# Mutating a nanobody against gluconokinase

The target is gluconokinase from Oceanospirillaceae.

Target sequence: MNLVIMGVCGCGKSTVGERLATALNADFIEGDSFHPLENVQRMSAGTPLTDADRAPWLSRLAQELATANAAGRSKVLSCSALKRRYREQLAASGPVTFVYLQGTRDEIERRMALRQNHFMVASMVASQFEALEEPAPDEPCIRVSILQTVDQIVDQVLKALETT

Starting nanobody, numbered sequentially along the chain: EVQLVESGGGLVQPGGSLRLSCAASGFPVINTVMGWFRQAPGQEREFVAAILGGTGKTDYSDSAEGRFTISRDNAKNTVYLQMNSLKPEDTGVYFCARINLTDSGLYVDVWGQGTQVTVSS

Predicted structure:
């Protein structure tokens, strides 16, 4: 069973992903850890990635999911996956369930502002919401609100997985 | 119970070396993006170095490149910063961090408490 924890920056993808991986006895992987160095340098300089920049990264993540499927192992992947095309590329690896951590721009901006010692620029949140193509009703996705606690989110996802 | 604990700071003369350690608990460093930041008195924290767990690739700030080396020991779940050719401007508190990347910036979701590095003659 492979999960992709998706959403805009600041929504809690890694925290939720780690908790779900533990609960499912699965490996957690942070999708950011597979970026080519060029992408890391652009993001460190505050330069937005293009779809061409993302393509090798998404291909590498799809390979990680395909390897887990072939080995009969479970992985929980943290990846923003903001556009439908990105989600389709990840899902081409085999069976994948998306978990969408849904929040409003105001809530995400407020959370990011509370972390005043971070390098994150709050204006980057706006660009992520502009890029976001929320999962459509026909996409296989568990949708959860970030207004809940991490424990509540994890319990909701685990319950939804039992009924699928 | 995610926790980062830095050690290895201290006082060193210009041109000297230090090795910082960051022991991580509650998660495996191998599958994350880990880094080091530093803060001089009266200044904001600045990026020093990162290591991408999935690929093993490393990235450095302009001031660190060529002098500092980030590395990890996955069996000990520990990240290191080897700092060589230290200069007075390297003085500050050094923080270990778990990093998330956005399309156009860095986001730290876990900070350590920091370790002091002082470079003075």
């Amino acid at each position: 069973m492979n999960l992709v924890i998706m959403g805009v920056c600041g929504c809690g993808k890694s925290t939720v992903g780690e908790r779900l991986a533990t609960a499912l006895n699965a490996d957690f992987i942070e999708g950011d850890s597979f970026h080519p160095l060029e992408n890391v340098q652009r993001m460190s300089a505050g330069t937005p990635l293009t779809d061409a920049d993302r393509a090798p990264w998404l291909s590498r993540l799809a390979q990680e999911l395909a390897t887990a499927n072939a080995a009969g192992r479970s992985k929980v992947l943290s990846c923003s996956a903001l556009k439908r095309r990105y989600r389709e590329q990840l899902a081409a690896s085999g069976p994948v369930t998306f978990v969408y951590l849904q929040g409003t721009r105001d809530e995400i901006e407020r959370r990011m502002a509370l972390r005043q010692n971070h390098f994150m620029v709050a204006s980057m949140v706006a660009s992520q919401f502009e890029a976001l193509e929320e999962p459509a009703p026909d996409e296989p996705c568990i949708r959860v609100s970030i207004l809940q606690t991490v424990d509540q989110i994890v319990d909701q996802v685990l319950k939804a997985l039992e009924t699928t | 119970e995610v926790q980062l604990v830095e050690s290895g700071g201290g006082l060193v003369q210009p041109g000297g070396s230090l090795r910082l350690s960051c022991a991580a608990s509650g998660f495996p460093v191998i599958n994350t993006v880990m880094g080091w930041f530093r803060q001089a008195p009266g200044q904001e924290r600045e990026f020093v170095a990162a290591i991408l767990g999935g690929t093993g690739k490393t990235d450095y700030s302009d001031s660190a490149e060529g002098r500092f080396t980030i590395s990890r020991d996955n069996a000990k779940n520990t990240v290191y910063l080897q700092m060589n050719s230290l200069k007075p401007e390297d003085t500050g508190v050094y923080f270990c961090a778990r990093i998330n990347l956005t399309d156009s910036g860095l986001y730290v979701d876990v900070w350590g408490q920091g370790t002091q590095v002082t470079v003075s003659s």

All structures and binding effects described here come from computation rather than experiment.

## Step 1: Gly53→Ile/Tyr107→Arg

The binder's Gly53, in CDR2, grazes target Ser33, while Tyr107, in CDR3, rests against target Met112 and Met120. All told, the variant is predicted to bind more weakly, so the starting nanobody remains the working design.

The variant cannot be placed reliably on the target. A charged arginine may suit the methionines poorly, or isoleucine may strain CDR2; the two effects cannot be separated.

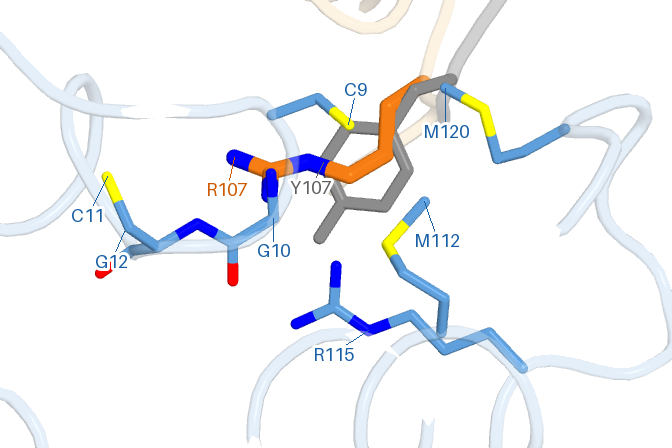
Tyr107→Arg overlaid on the earlier pose near target Met112, Arg115 and Met120, with the old side chain gray, the new one orange and target residues blue. Only one of the repeated predictions is pictured each time, with dashes for its possible hydrogen bonds; some don't hold up in repeat predictions, and the text doesn't count them.

## Step 2: Leu52→Asn/Leu106→Gln

Leu52 in CDR2 lies against target Ser33, His35 and Val40. Leu106 in CDR3 brushes target Met43, Ser44, Phe119 and Met120. In the predictions, this variant performs worse than the working design and is dropped.

Its binding mode is uncertain. Both mutations put polar amides beside partly hydrophobic surfaces, which may make burial less favorable.

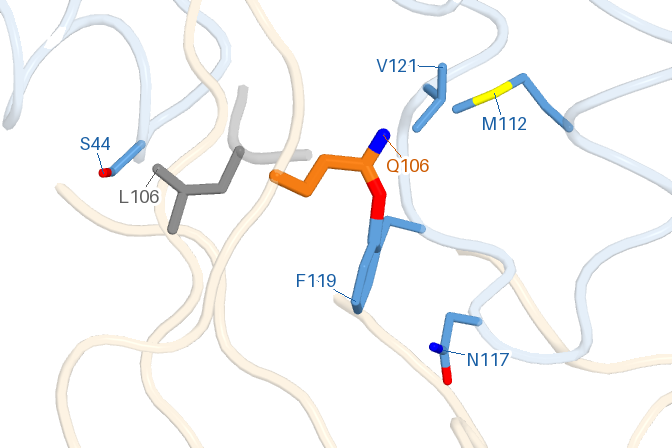
Leu106→Gln near target Ser44, Met112 and Phe119.

## Step 3: Arg98→Asn

Arg98 in CDR3 only just reaches target Ser14, Thr15 and Glu18. Against the working design, the variant loses on predicted affinity, so arginine stays.

No dependable pose emerges. Such faint contacts explain little, though arginine's charge may attract target Glu18 from a distance.

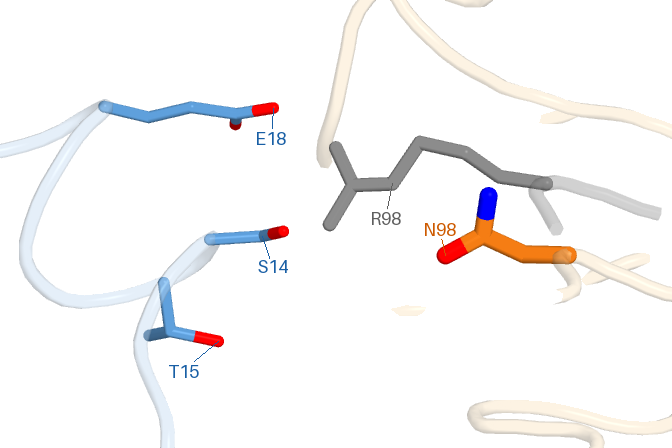
Arg98→Asn near target Ser14, Thr15 and Glu18.

## Step 4: Asn31→Ser/Val33→Asn

In CDR1, Asn31 hydrogen-bonds to the target backbone at Phe28 and Glu30 and touches Ile29. The binder's Val33 sits against target Asp32 and Ser33. Overall, the variant is expected to bind more weakly, and neither mutation is kept.

Its contacts cannot be assigned with confidence. Serine may be too short to replace asparagine, or position 33 may need a nonpolar side chain.

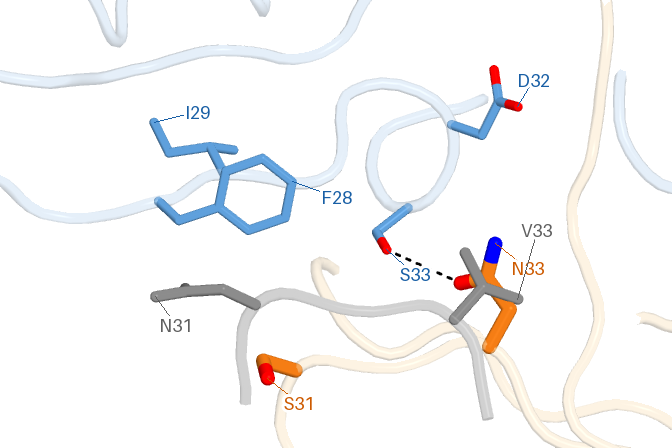
Asn31→Ser/Val33→Asn near target Phe28, Ile29, Asp32 and Ser33.

## Step 5: Leu52→Tyr

This step changes only Leu52, the CDR2 residue touching target Ser33, His35 and Val40. As modelled, the variant performs worse than the working design, which keeps its leucine.

There is no trustworthy pose to inspect, but a rigid aromatic ring may fit poorly where the smaller, branched leucine sits.

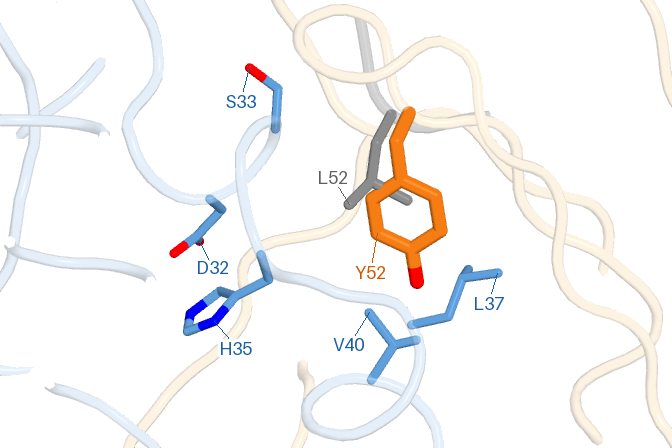
Leu52→Tyr near target Ser33, His35 and Val40.

## Step 6: Asp103→Phe

Asp103 in CDR3 forms a salt bridge with target Arg54 and a backbone hydrogen bond with target Leu49. The variant wins on predicted affinity and becomes the working design.

Phe103 nestles among target Arg54, Leu82, Lys83, Tyr86, Gln128 and Ala131, and its backbone hydrogen-bonds to Arg54. Binder Ser104 gains hydrogen bonds to target Met124 and Ser127, and binder Asp59 reaches target Gln41, while binder Asn31 loses its backbone bond to target Glu30. Burying a ring against nonpolar groups, including the carbon stems of arginine and lysine, probably outweighs the lost salt bridge.

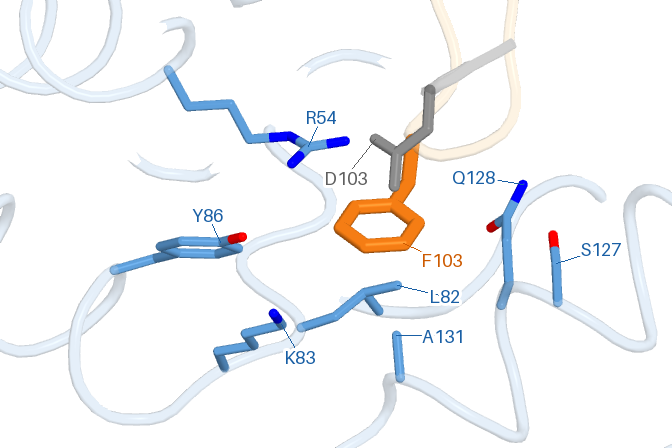
Asp103→Phe near target Arg54, Leu82, Lys83, Tyr86 and Ala131.

## Step 7: Asp59→Asn/Leu101→Val

Asp59 in CDR2 touches target Val40 and hydrogen-bonds to Gln41. Leu101 in CDR3 contacts target Asp32, His35 and Met43, with a backbone hydrogen bond to Asp32. All told, the variant is predicted to bind far more weakly and is discarded.

Its position on the target is unresolved. Neutral asparagine may weaken the bond to Gln41, valine may fall short of Met43, or both.

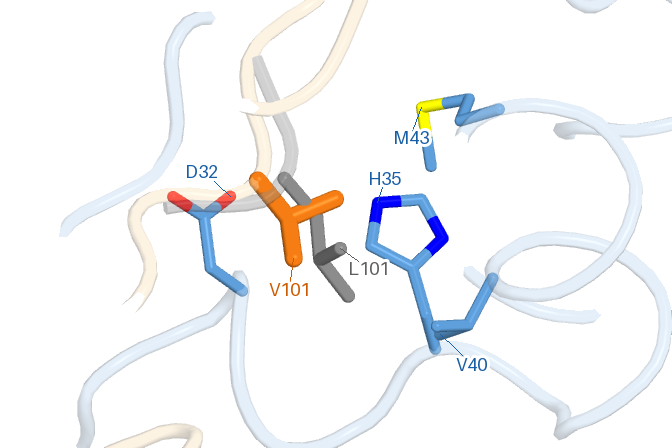
Leu101→Val near target Asp32, His35, Val40 and Met43.

## Step 8: Leu52→Phe

The binder's Leu52, still against target Ser33, His35 and Val40, now becomes phenylalanine. In the computation, this variant performs far worse than the working design and is set aside.

No reliable complex results. Phenylalanine lacks tyrosine's hydroxyl yet also loses, suggesting that the ring's size or shape is the problem.

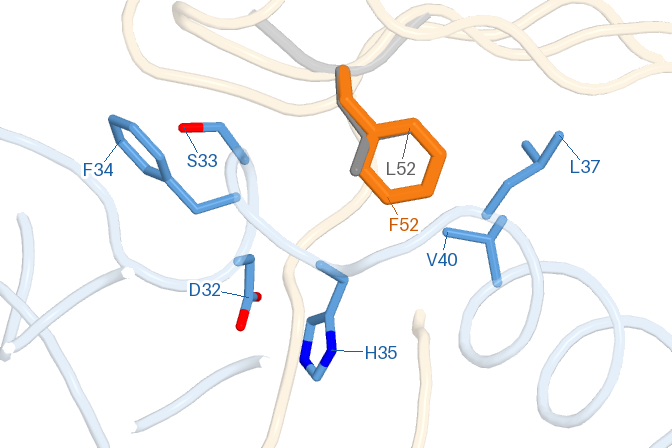
Leu52→Phe overlaid on the earlier pose near target Ser33, His35, Leu37 and Val40.

## Step 9: Gly53→Pro/Thr102→Ile

Gly53 in CDR2 lightly touches target Ser33, and Thr102 in CDR3 leans on target Cys9. Against the working design, the variant loses heavily on predicted affinity, so both original residues stay.

The new contacts are uncertain. Proline, like isoleucine earlier, may forbid a backbone shape that glycine allows, though position 53 changes alone in neither case. Ile102 might also crowd its surroundings.

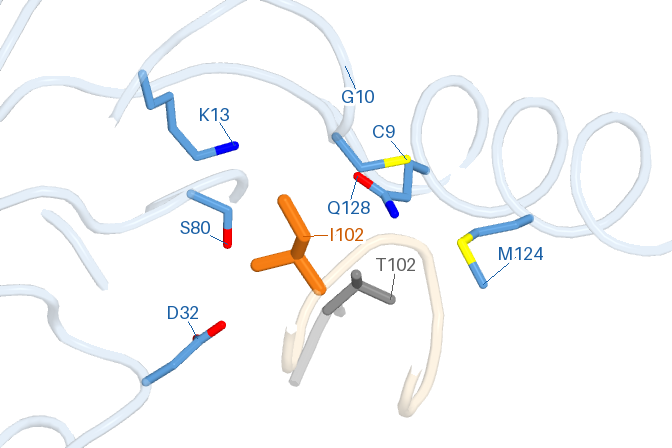
Thr102→Ile overlaid on the earlier pose near target Cys9, Lys13 and Gln128.

## Step 10: Gly54→Leu

Gly54 in CDR2 uses its backbone to hydrogen-bond with both the backbone and side chain of target Ser33. On balance, the variant is expected to bind more weakly, and glycine is retained.

Leu54 rests on target Ser33 and Phe34, but the hydrogen bonds disappear, and binder Val33 loses touch with Ser33. The added side chain probably prevents the close backbone approach those bonds require.

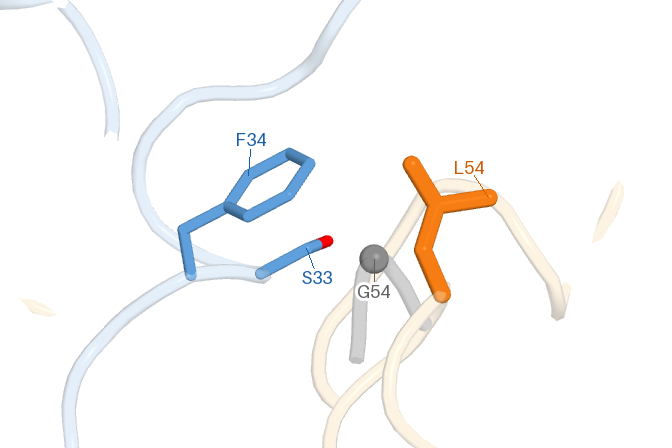
Gly54→Leu near target Ser33 and Phe34.

## Step 11: Thr32→Tyr/Val33→Ile

In CDR1, Thr32 scarcely meets target Ser33, while Val33 lies against target Asp32 and Ser33. The variant performs far better than the working design in the predictions, and both mutations are carried forward.

Tyr32 spans target Ser14, Glu18 and Glu30 and hydrogen-bonds to Glu18, while Ile33 keeps valine's partners. Elsewhere, binder Leu52 and Phe103 lose their packing against target His35 and Gln128, respectively, and binder Ser104 loses its bond to target Met124. Tyrosine's longer reach is a plausible source of the gain, but isoleucine's extra bulk may contribute too.

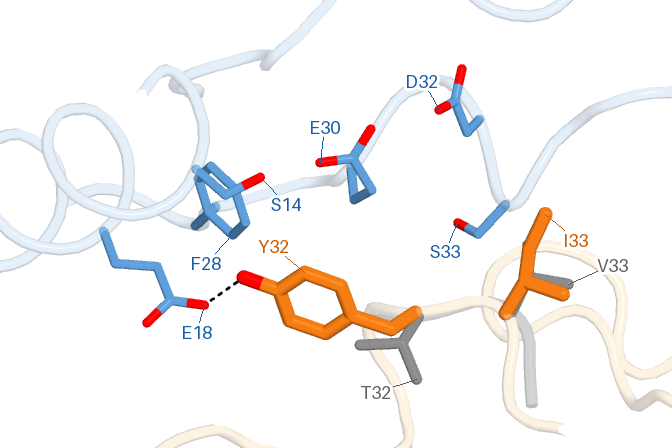
Thr32→Tyr/Val33→Ile near target Ser14, Glu18, Glu30, Asp32 and Ser33.

## Step 12: Leu52→Ser

In the working design, Leu52 now rests on target Val40. With serine in its place, the variant loses by a wide margin on computed affinity and is not kept.

Ser52 hydrogen-bonds to the backbone of target Ser33. Binder Leu101 picks up target Asn39 and Val40, and binder Ser104 regains its bond to target Met124. These gains apparently cannot replace leucine's hydrophobic fit, which neither smaller polar residues nor larger rings reproduce.

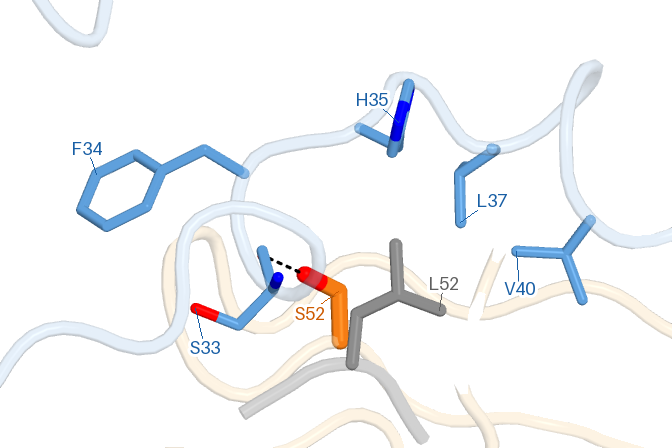
Leu52→Ser near target Ser33, Leu37 and Val40.

## Step 13: Asn31→Tyr/Asn100→His

Asn31 in CDR1 touches target Phe28 and hydrogen-bonds through its backbone to target Ser33. Asn100 in CDR3 skims target Cys9 and Asp32. All told, the variant is predicted to bind more strongly, and it becomes the working design.

Tyr31 keeps asparagine's contacts and adds target Glu18. His100 remains only loosely in touch with target Cys9, Ser14, Glu30 and Asp32. The tyrosine may help by covering more surface, although its effect cannot be separated from histidine's.

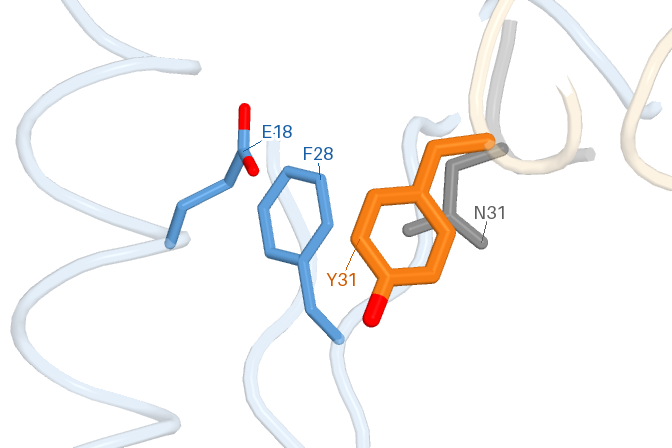
Asn31→Tyr near target Glu18 and Phe28.

## Step 14: Lys57→Glu/Tyr107→Phe

Lys57 in CDR2 lies along target Leu37. Tyr107 in CDR3 sits among target Cys9, Met112, Arg115, Gln116 and Met124. As modelled, the variant performs about on par with the working design, which stays unchanged.

Both new residues keep their predecessors' partners, though binder Thr55 slips off target Phe34. These positions may rely more on carbon surface than on lysine's charge or tyrosine's hydroxyl, but opposing effects could also cancel.

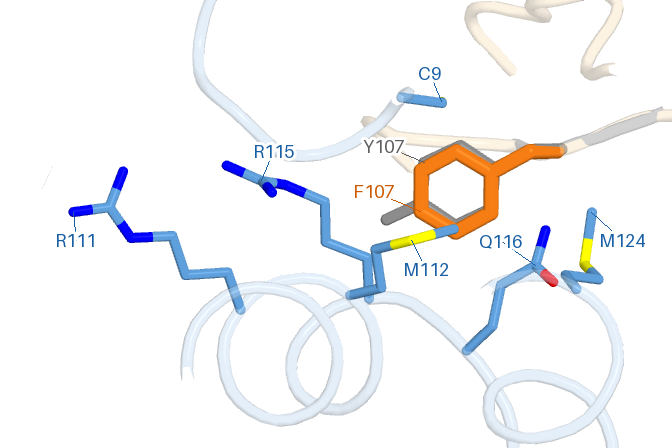
Tyr107→Phe near target Cys9, Met112, Arg115, Gln116 and Met124.

## Step 15: Leu101→Tyr

Leu101 in CDR3 contacts target His35 and Met43, and its backbone hydrogen-bonds to target Asp32. Against the working design, the variant loses on predicted affinity, so leucine remains.

Tyr101 preserves these interactions and adds target Val40, so the contacts do not explain the loss. Crowding or a partly buried hydroxyl might be responsible.

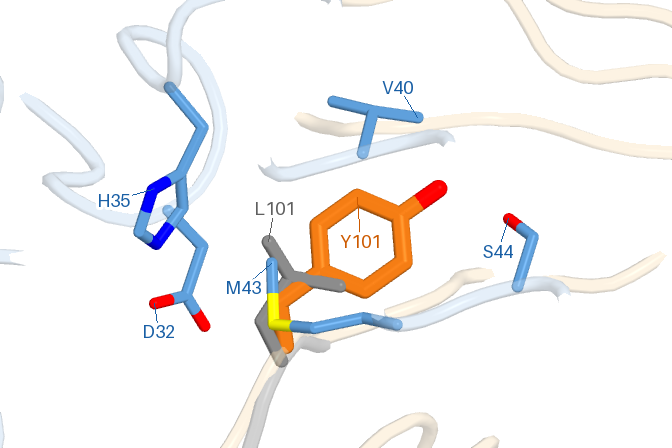
Leu101→Tyr near target Asp32, His35, Val40 and Met43.

## Step 16: Tyr107→Phe

This mutation, now made alone, removes the hydroxyl from the CDR3 ring touching target Cys9, Met112, Arg115, Gln116 and Met124. Overall, the variant is expected to bind about as strongly, and the working design keeps tyrosine.

Phe107 retains target Cys9, Met112 and Met124, though here not Arg115 or Gln116. The ring's contact with sulfur-containing side chains seems to matter more than the hydroxyl. Comparison with step 14 suggests that Lys57→Glu is roughly neutral as well.

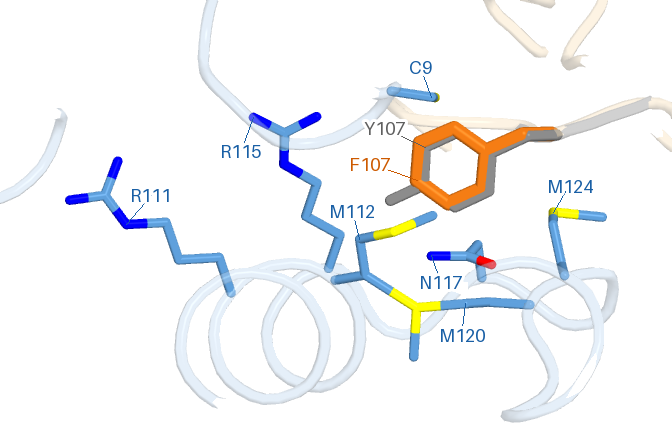
Tyr107→Phe near target Cys9, Met112, Met120 and Met124.

## Step 17: Tyr32→Ser/Val108→Ile

Tyr32 in CDR1 covers target Ser14, Glu18 and Glu30, hydrogen-bonding to Glu18. Val108 in CDR3 grazes target Arg115 and Gln116. In the predictions, the variant performs far worse than the working design and is dropped.

Ser32 hardly reaches target Glu30 and Ser33, and Ile108 has no consistent partner. Binder Leu52 loses target Ser33, and binder Tyr107 loses target Cys9. New contacts from binder Tyr31 to target Ile29, and from binder Thr102 and Phe103 to target Gln128, apparently do not compensate. Removing the tyrosine is the likelier cause, consistent with step 11, although neither step isolates it.

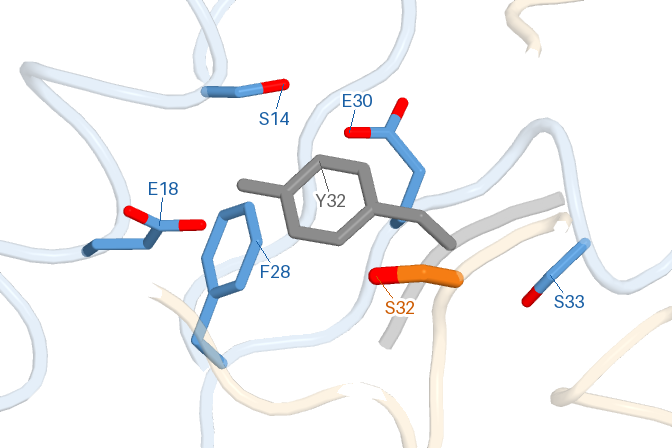
Tyr32→Ser near target Ser14, Glu18 and Glu30.

## The final design and what the target favors

The best design is the one from step 13. It carries Asn31→Tyr/Thr32→Tyr/Val33→Ile/Asn100→His/Asp103→Phe and is predicted to bind far more strongly than the starting nanobody.

Final sequence: EVQLVESGGGLVQPGGSLRLSCAASGFPVIYYIMGWFRQAPGQEREFVAAILGGTGKTDYSDSAEGRFTISRDNAKNTVYLQMNSLKPEDTGVYFCARIHLTFSGLYVDVWGQGTQVTVSS

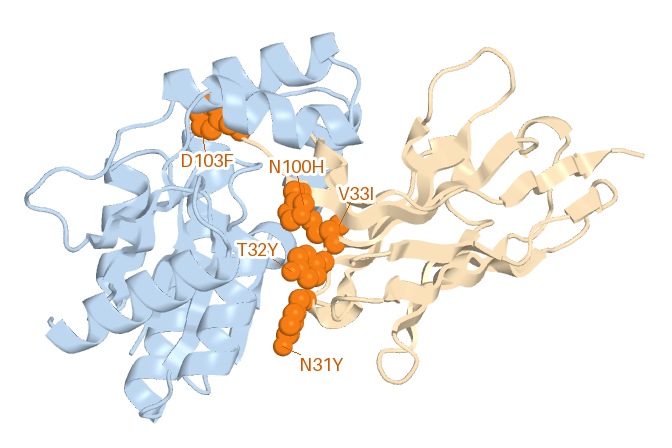
The final complex, with the target pale blue, the binder pale orange and side chains that differ from the start as orange spheres.

The predictions favor aromatic residues in the binder's CDR1 and CDR3. Tyrosines at 31 and 32, each introduced alongside another mutation, cover the area around target Glu18, with nonpolar Ile33 beside them. Position 103 does better with phenylalanine than aspartate, even next to target Arg54. Position 107 accepts either tyrosine or phenylalanine against target Cys9, Met112 and Met124.

Along the target's stretch from Asp32 to Met43, the predictions favor keeping the existing fit: leucines at binder positions 52 and 101, and glycine at 54 for backbone hydrogen bonding. Binder Arg98 also appears worth keeping, as, less certainly, do Gly53, Asp59 and Thr102. The predictions argue against small polar residues or rings at 52, bulk at 54, tyrosine at 101 and, probably, a short side chain at 32.